# Mutating a nanobody against an S4 domain protein

The target was an RNA-binding S4 domain-containing protein from Synechococcaceae.

Target sequence: MSAPPLELGLFLKWVAAVDTGGQAKLIIQDGQVLLNGVVETRRRKKLTLGDRITWRGRTWVVGDPLS

Starting nanobody, numbered sequentially along the chain: QVQLVESGGGLVQAGGSLRLSCAASGRTSSISRMGWFRQAPGKERDIVAAISWSNGNTYYADSVKGRFTISRDNAKNTVYLQMNSLKPEDTAVYYCNALQLLSGGRVVTLSWGQGTQVTVSS

Predicted complex (target, then binder):
């Protein structure tokens, strides 16, 4: 059973939901988020294994859920 | 890897209640958070509620605050979503998600359940 596509907005909402109060859309559109070192403003940008997401000095790497 | 099994969905009249369950199995020791997302027809999947495994802190979307309660049973690796005062707007497929942190907290792995349908009739 395949997972739904992982989008940047959903990822940030999930990893930072408690920290951000659920404002991931605004944070991304404001240019606060880096994807692989580059500002990404598109909340529907699809993420792949190994992508690096940076916000406020924290970096997360998308891992393989099957490992 | 983590397997998630949702249950508790169904058809209910507006004003009614449902309780969703999500049992986690497999490699559960690295779970950092669990929560519920929902996807209504024509809408994107969005967060409903979440609970931190380490401290029990909760988060709720504004549209469900005061009506929904997320809780956990540590012994069963299970989270629950108590949904009260249901409205037709709550109609959606509800998905359980587990967030795992690996490699000292730097690597994020997300596991999804298959979803459970909740339908609220007027």
């Amino acid at each position: 059973m395949s997972a739904p596509p992982l989008e940047l907005g959903l990822f940030l909402k999930w990893v930072a939901a408690v920290d951000t109060g659920g404002q991931a859309k605004l944070i991304i559109q404001d240019g606060q988020v880096l994807l692989n070192g580059v500002v990404e403003t598109r909340r529907r940008k699809k993420l792949t294994l190994g992508d690096r997401i940076t916000w406020r000095g924290r970096t997360w790497v998308v891992g393989d859920p099957l490992s | 890897q983590v397997q998630l099994v949702e249950s508790g969905g169904g058809l209910v009249q507006a004003g009614g209640s449902l309780r969703l369950s999500c049992a986690a199995s497999g490699r559960t020791s690295s779970i950092s958070r669990m929560g519920w997302f929902r996807q209504a027809p024509g809408k994107e999947r969005d967060i409903v509620a979440a609970i931190s495994w380490s401290n029990g802190n909760t988060y709720y979307a504004d549209s469900v605050k005061g009506r929904f309660t997320i809780s956990r049973d540590n012994a069963k690796n299970t989270v629950y979503l108590q949904m009260n005062s249901l409205k037709p707007e709550d109609t959606a497929v509800y998905y359980c998600n587990a967030l795992q942190l690996l490699s000292g907290g730097r690597v994020v792995t997300l596991s999804w359940g298959q979803g459970t349908q909740v339908t609220v009739s007027s």

All structures and binding outcomes here were predicted, and nothing was measured.

## Candidate 1: A98W and R106I

Our model suggested that A98W and R106I, both in CDR3, enhanced recognition of the target. Neither new residue made much contact, but the pose shifted. The binder's backbone hydrogen bond to target V61 passed from position 106 to G105, while V107 took over V108's place against target F11, V15 and W60. This slip along the target's strand may have seated the loop better. The candidate became the parent sequence.

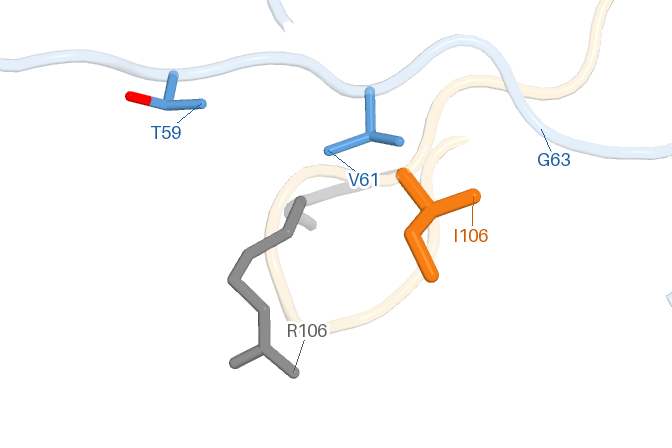
R106I near target T59, V61 and G63, with the old side chain gray, the new one orange and target residues blue. Dashes in these pictures mark polar contacts in a single prediction; the description keeps to bonds found in a majority of the models.

## Candidate 2: L99F and V108I

With L99F and V108I in CDR3, the binder was predicted to grip the target worse. F99 kept leucine's contacts with target W14 and V15. I108 moved toward target L6, F11, W14 and V62, while binder V107 lost F11 and V15 and G105 lost its hydrogen bond, suggesting a disturbed strand pairing. The parent sequence stayed.

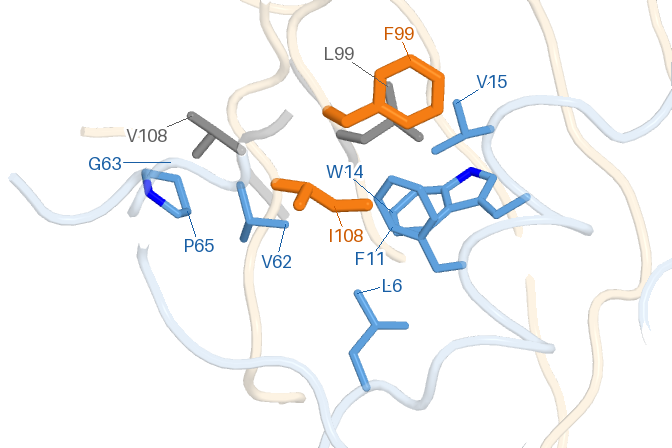
V108I and L99F with target L6, F11, W14, V15, V62, G63 and P65.

## Candidate 3: G35D and Y59F

Adding G35D in CDR1 and Y59F in CDR2 was expected to make binding far weaker. Binder G35 had grazed target W14, and Y59 had skimmed target D19 and T20. No reliable pose emerged, so the cause was uncertain, though a charged aspartate beside the tryptophan was a plausible liability.

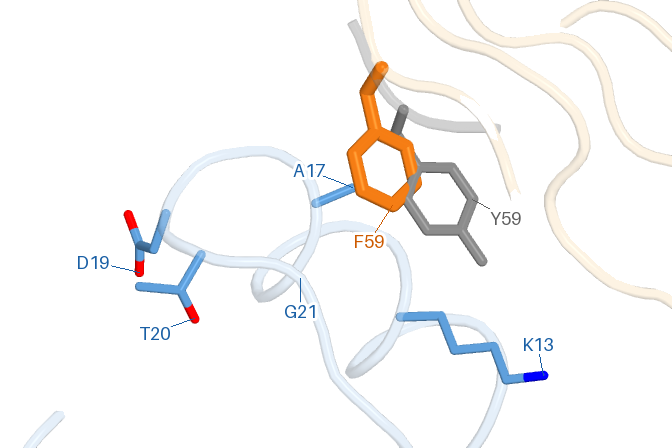
Y59F with target K13, A17, D19, T20 and G21.

## Candidate 4: L99G and I106V

Our model suggested that L99G and I106V hindered recognition. Glycine gave up leucine's hydrophobic contact with target W14 and V15, and the pose shifted. V106 reached target W60 and binder R33 formed a salt bridge with target D19, but these apparently did not repay the losses, which included G105's backbone bond.

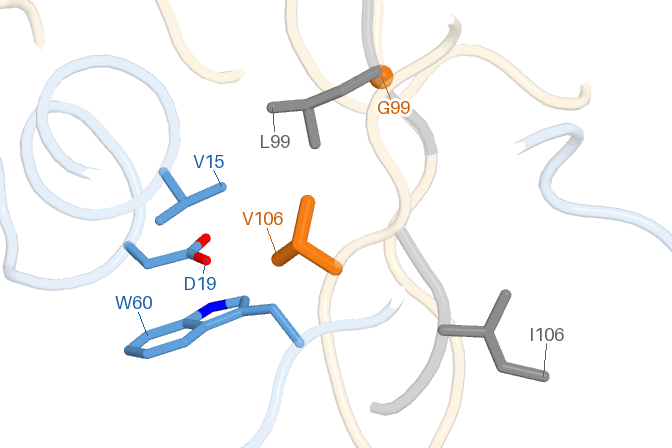
I106V and L99G with target V15, D19 and W60, the old binder laid onto the new pose.

## Candidate 5: R33K and G105L

With R33K in CDR1 and G105L in CDR3, the modelled grip was worse. Lysine still lay against target W14 but lacked arginine's hydrogen bond to its backbone. L105 lost the bond to target V61, and in the shifted pose binder V107 left its hydrophobic patch, a likely cost.

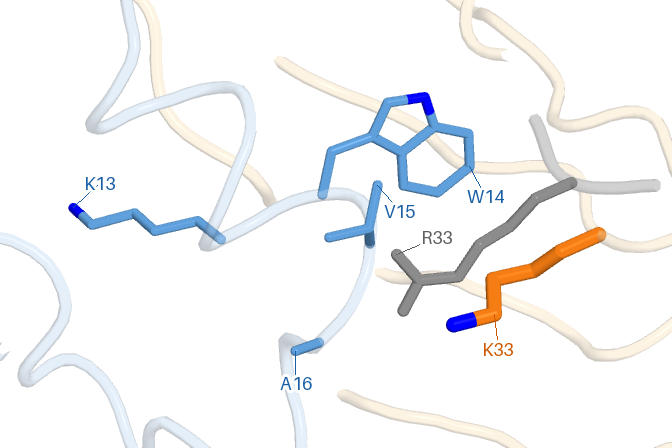
R33K with target K13, W14, V15 and A16.

## Candidate 6: G35I and V107Y

Adding G35I and V107Y was predicted to weaken binding greatly, and the complex could not be placed with confidence. Binder V107 had nestled against target F11, V15 and W60, and G35 had bordered target W14. Either larger side chain may have lacked room.

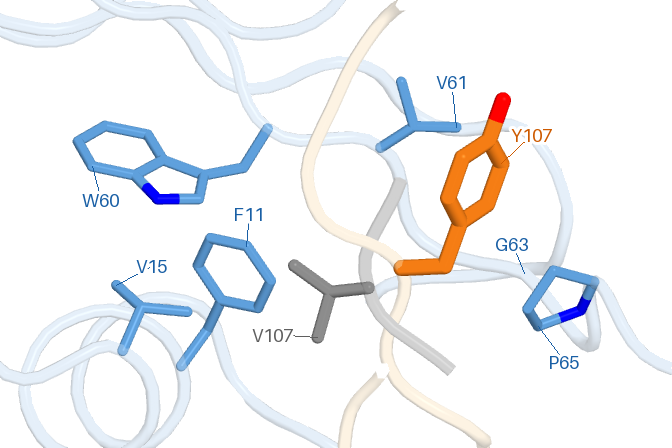
V107Y with target F11, V15, W60, V61, G63 and P65.

## Candidate 7: Y59D and L99K

Our model suggested that Y59D and L99K severely hindered recognition, and it found no dependable pose. Lysine put a charge where leucine had covered nonpolar target W14 and V15, while aspartate risked repulsion from target D19. Either could have been responsible.

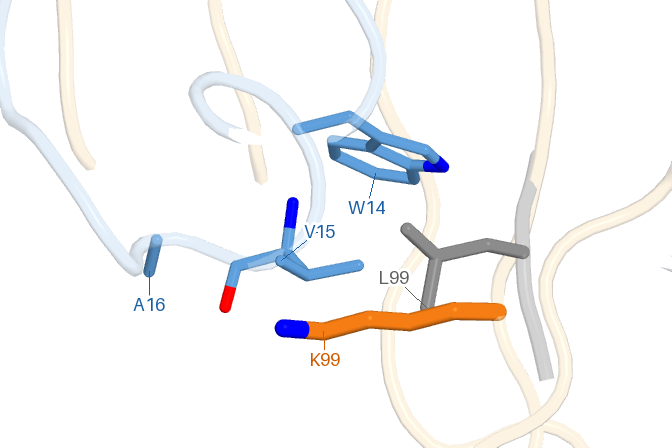
L99K with target W14, V15 and A16.

## Candidate 8: R33L and G105Y

With R33L and G105Y, the predicted grip was far worse and the pose unresolved. Leucine could not reproduce arginine's hydrogen bond to the backbone of target W14. Tyrosine added bulk and restricted the backbone where glycine had paired with target V61, which may also have mattered.

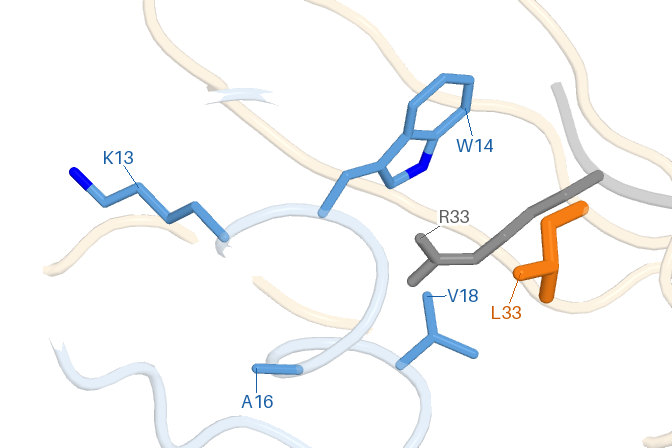
R33L with target K13, W14, A16 and V18.

## Candidate 9: R33A and V107L

Adding R33A and V107L left predicted binding about the same. A33 traded target W14 for V18, and L107 moved from the F11 patch to target G63 and P65. New contacts, including binder Y59 with target A17 and G22, may have compensated. The parent sequence was kept, although R33's hydrogen bond appeared dispensable here.

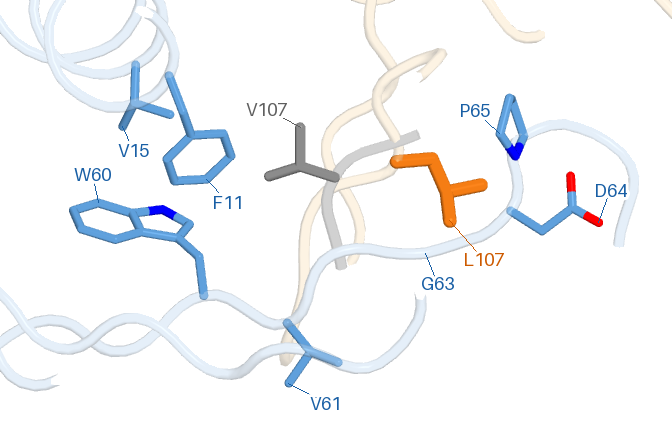
V107L with target F11, V15, W60, V61, G63, D64 and P65.

## Candidate 10: S54G, T109W and L110G

Our model suggested that S54G, T109W and L110G greatly enhanced recognition. In CDR3, T109 had only hydrogen-bonded to target W14. Tryptophan instead lay among target A3, P4, L6, F11, W14, L47 and V62 and bonded to the P4 backbone, apparently filling a hydrophobic pocket. G110 surrendered leucine's contact with target P65, perhaps making room, while position 54 in CDR2 stayed off the target. W109 was the likeliest contributor, though it was not tested alone. All three mutations entered the parent sequence.

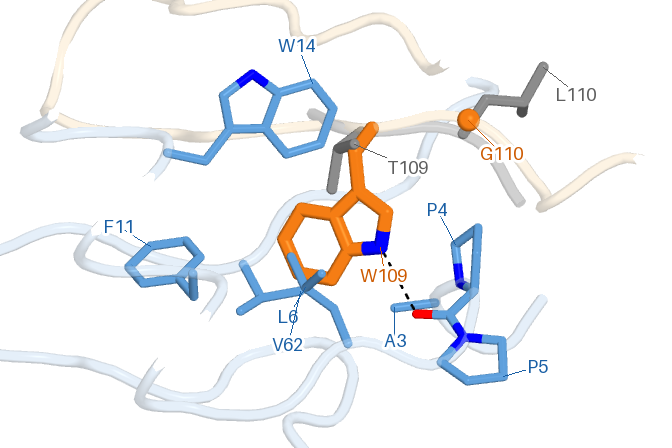
T109W and L110G with target A3, P4, P5, L6, F11, W14 and V62.

## Candidate 11: Y59S and S111A

With Y59S and S111A, the binder was predicted to grip better. Serine abandoned tyrosine's contacts with target A17, V18, G21 and G22, and A111 in CDR3, like the serine before it, only brushed target P4. Binder R33 gained contact with target W14, and L99 with V15, but the contacts did not clearly explain the improvement. Both mutations were carried forward.

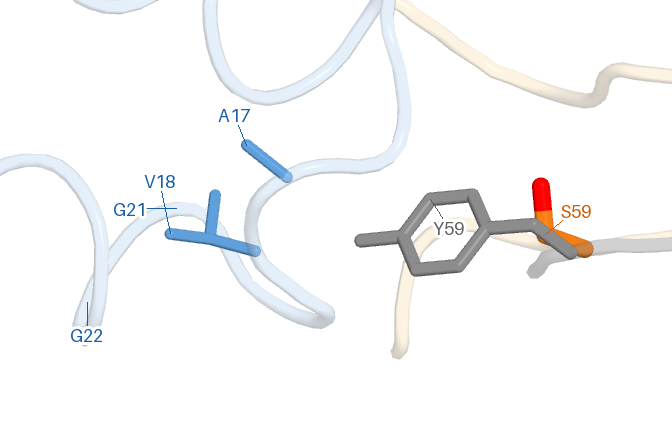
Y59S with target A17, V18, G21 and G22.

## Candidate 12: V107A and G110D

Adding V107A and G110D was expected to make binding much weaker. Alanine preserved the backbone bonds to target V61 and G63 and still touched F11, but no longer reached V15 or W60. D110 remained marginal to target P4. Lost hydrophobic contact, a charge beside a nonpolar surface, or both could have accounted for the drop.

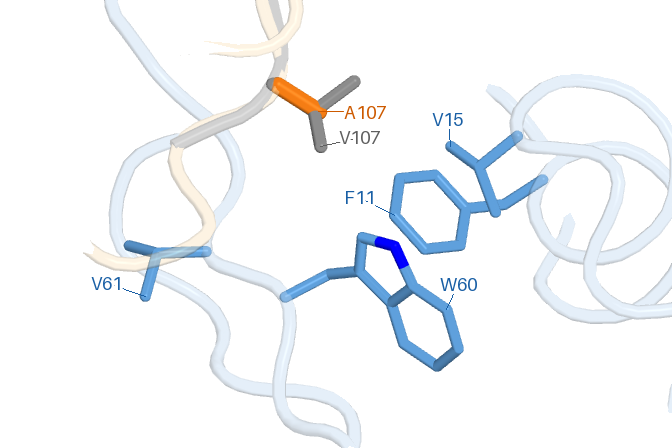
V107A with target F11, V15, W60 and V61.

## Candidate 13: W98A and L99F

Our model suggested that W98A and L99F strongly hindered recognition. Local contacts looked unchanged: position 98 hardly met target W14, and F99 covered target W14 and V15. However, binder W109 lost its hold on target P4, and W112 its hydrogen bond to target P5, so the damage may have spread through the shape of CDR3.

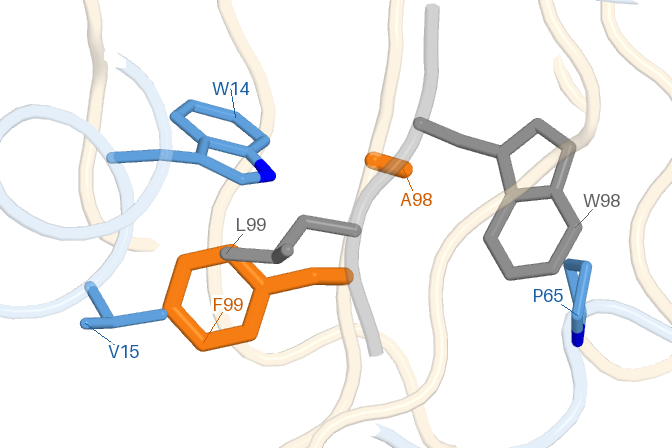
L99F and W98A with target W14, V15 and P65.

## Candidate 14: S52F and W53I

With S52F and W53I in CDR2, the computed grip improved. Neither original residue had touched the target steadily. F52 now rested against target A16, I53 remained free, and binder R33 gained a hydrogen bond to the backbone of target K13. The ring plausibly extended the nonpolar interface. This became the parent sequence.

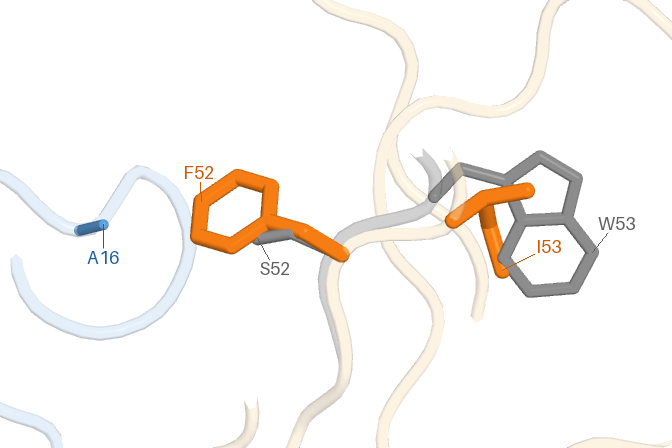
S52F and W53I with target A16.

## Candidate 15: I106F and V107L

Adding I106F and V107L was predicted to make binding far weaker. F106 remained peripheral, while L107 lost valine's hydrophobic contacts and its backbone bonds to target V61 and G63. Binder V108 also left target G63 and D64. Leucine had vacated the same patch in candidate 9, suggesting a poor fit, though there without a net penalty.

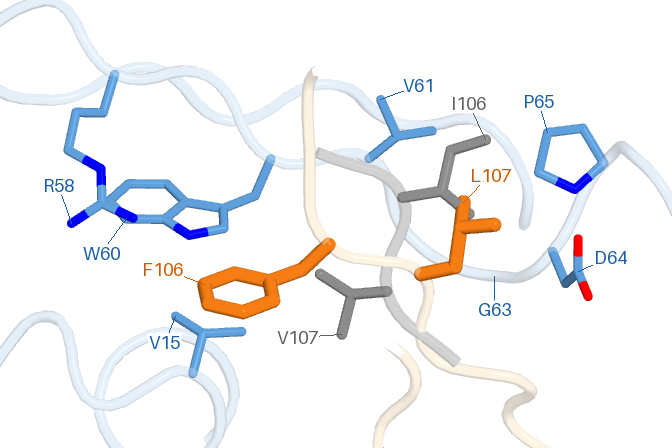
V107L and I106F with target V15, R58, W60, V61, G63, D64 and P65.

## Candidate 16: A50R, L99D and G110T

Our model suggested that A50R, L99D and G110T greatly hindered recognition, leaving no trustworthy pose. A50 in CDR2 had bordered target W14, L99 had covered it, and G110 had grazed target P4. Placing charges around the tryptophan was probably unfavorable, but the three effects could not be separated.

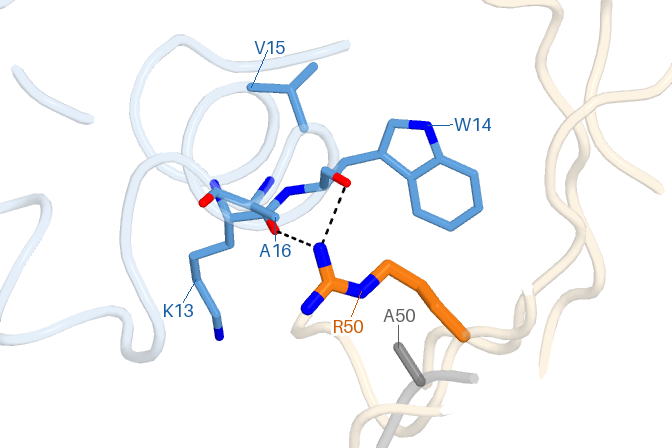
A50R with target K13, W14, V15 and A16.

## Candidate 17: L99F, G105L and I106V

With L99F, G105L and I106V, the predicted grip was much worse. Each position kept its contacts, including the backbone bond from 105 to target V61. Yet binder W109 lost target A3 and P4. It had also lost P4 in candidate 13, which shared L99F, hinting that the larger ring displaced the loop.

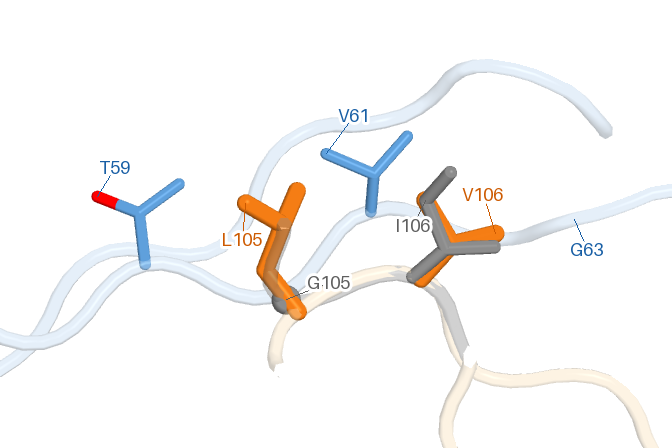
G105L and I106V with target T59, V61 and G63.

## Candidate 18: F52I and V108T

Adding F52I and V108T was expected to weaken binding greatly. I52 did not hold target A16, binder R33 lost its bond to target K13, and V107 lost target V15. T108 kept valine's contacts with target G63, D64 and P65, though with a more polar side chain. Either mutation might have loosened the interface.

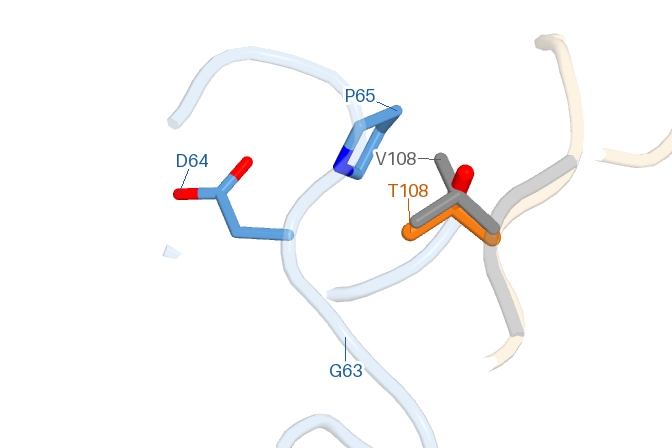
V108T with target G63, D64 and P65.

## The resulting design

Candidate 14 was the best overall, with a confidently modelled interface and far better predicted binding than the start. It carried S52F, W53I, S54G, Y59S, A98W, R106I, T109W, L110G and S111A.

Final sequence: QVQLVESGGGLVQAGGSLRLSCAASGRTSSISRMGWFRQAPGKERDIVAAIFIGNGNTSYADSVKGRFTISRDNAKNTVYLQMNSLKPEDTAVYYCNWLQLLSGGIVVWGAWGQGTQVTVSS

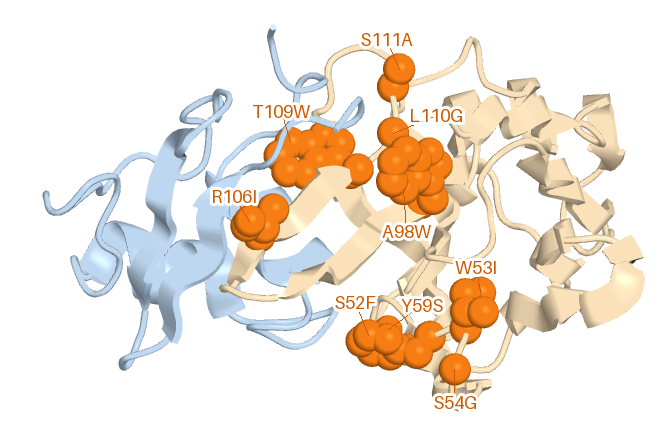
The whole final complex, with the target pale blue, the binder pale orange and side chains that differ from the start as orange spheres.

## What the target wanted

The predictions favored a hydrophobic CDR3 paired with the target's backbone at V61 and G63, through binder G105 and V107. They favored a compact valine at 107 against target F11, V15 and W60, another valine at 108, and a large aromatic at 109 in the pocket around target P4, L6 and F11.

Around target W14, the preferred binder residues were L99, framework F37 and I47, and R33 for backbone hydrogen bonds, with F52 reaching target A16. Framework D46 formed a salt bridge to target K13, as did E44 to target R43 and R44, although these were never varied.

The predictions disfavored charges at binder positions 35, 50, 99 and 110, anything larger than glycine at 35 and 105, phenylalanine at 99, and resizing V107. Because mutations always came in groups, these preferences remained inferences about each position.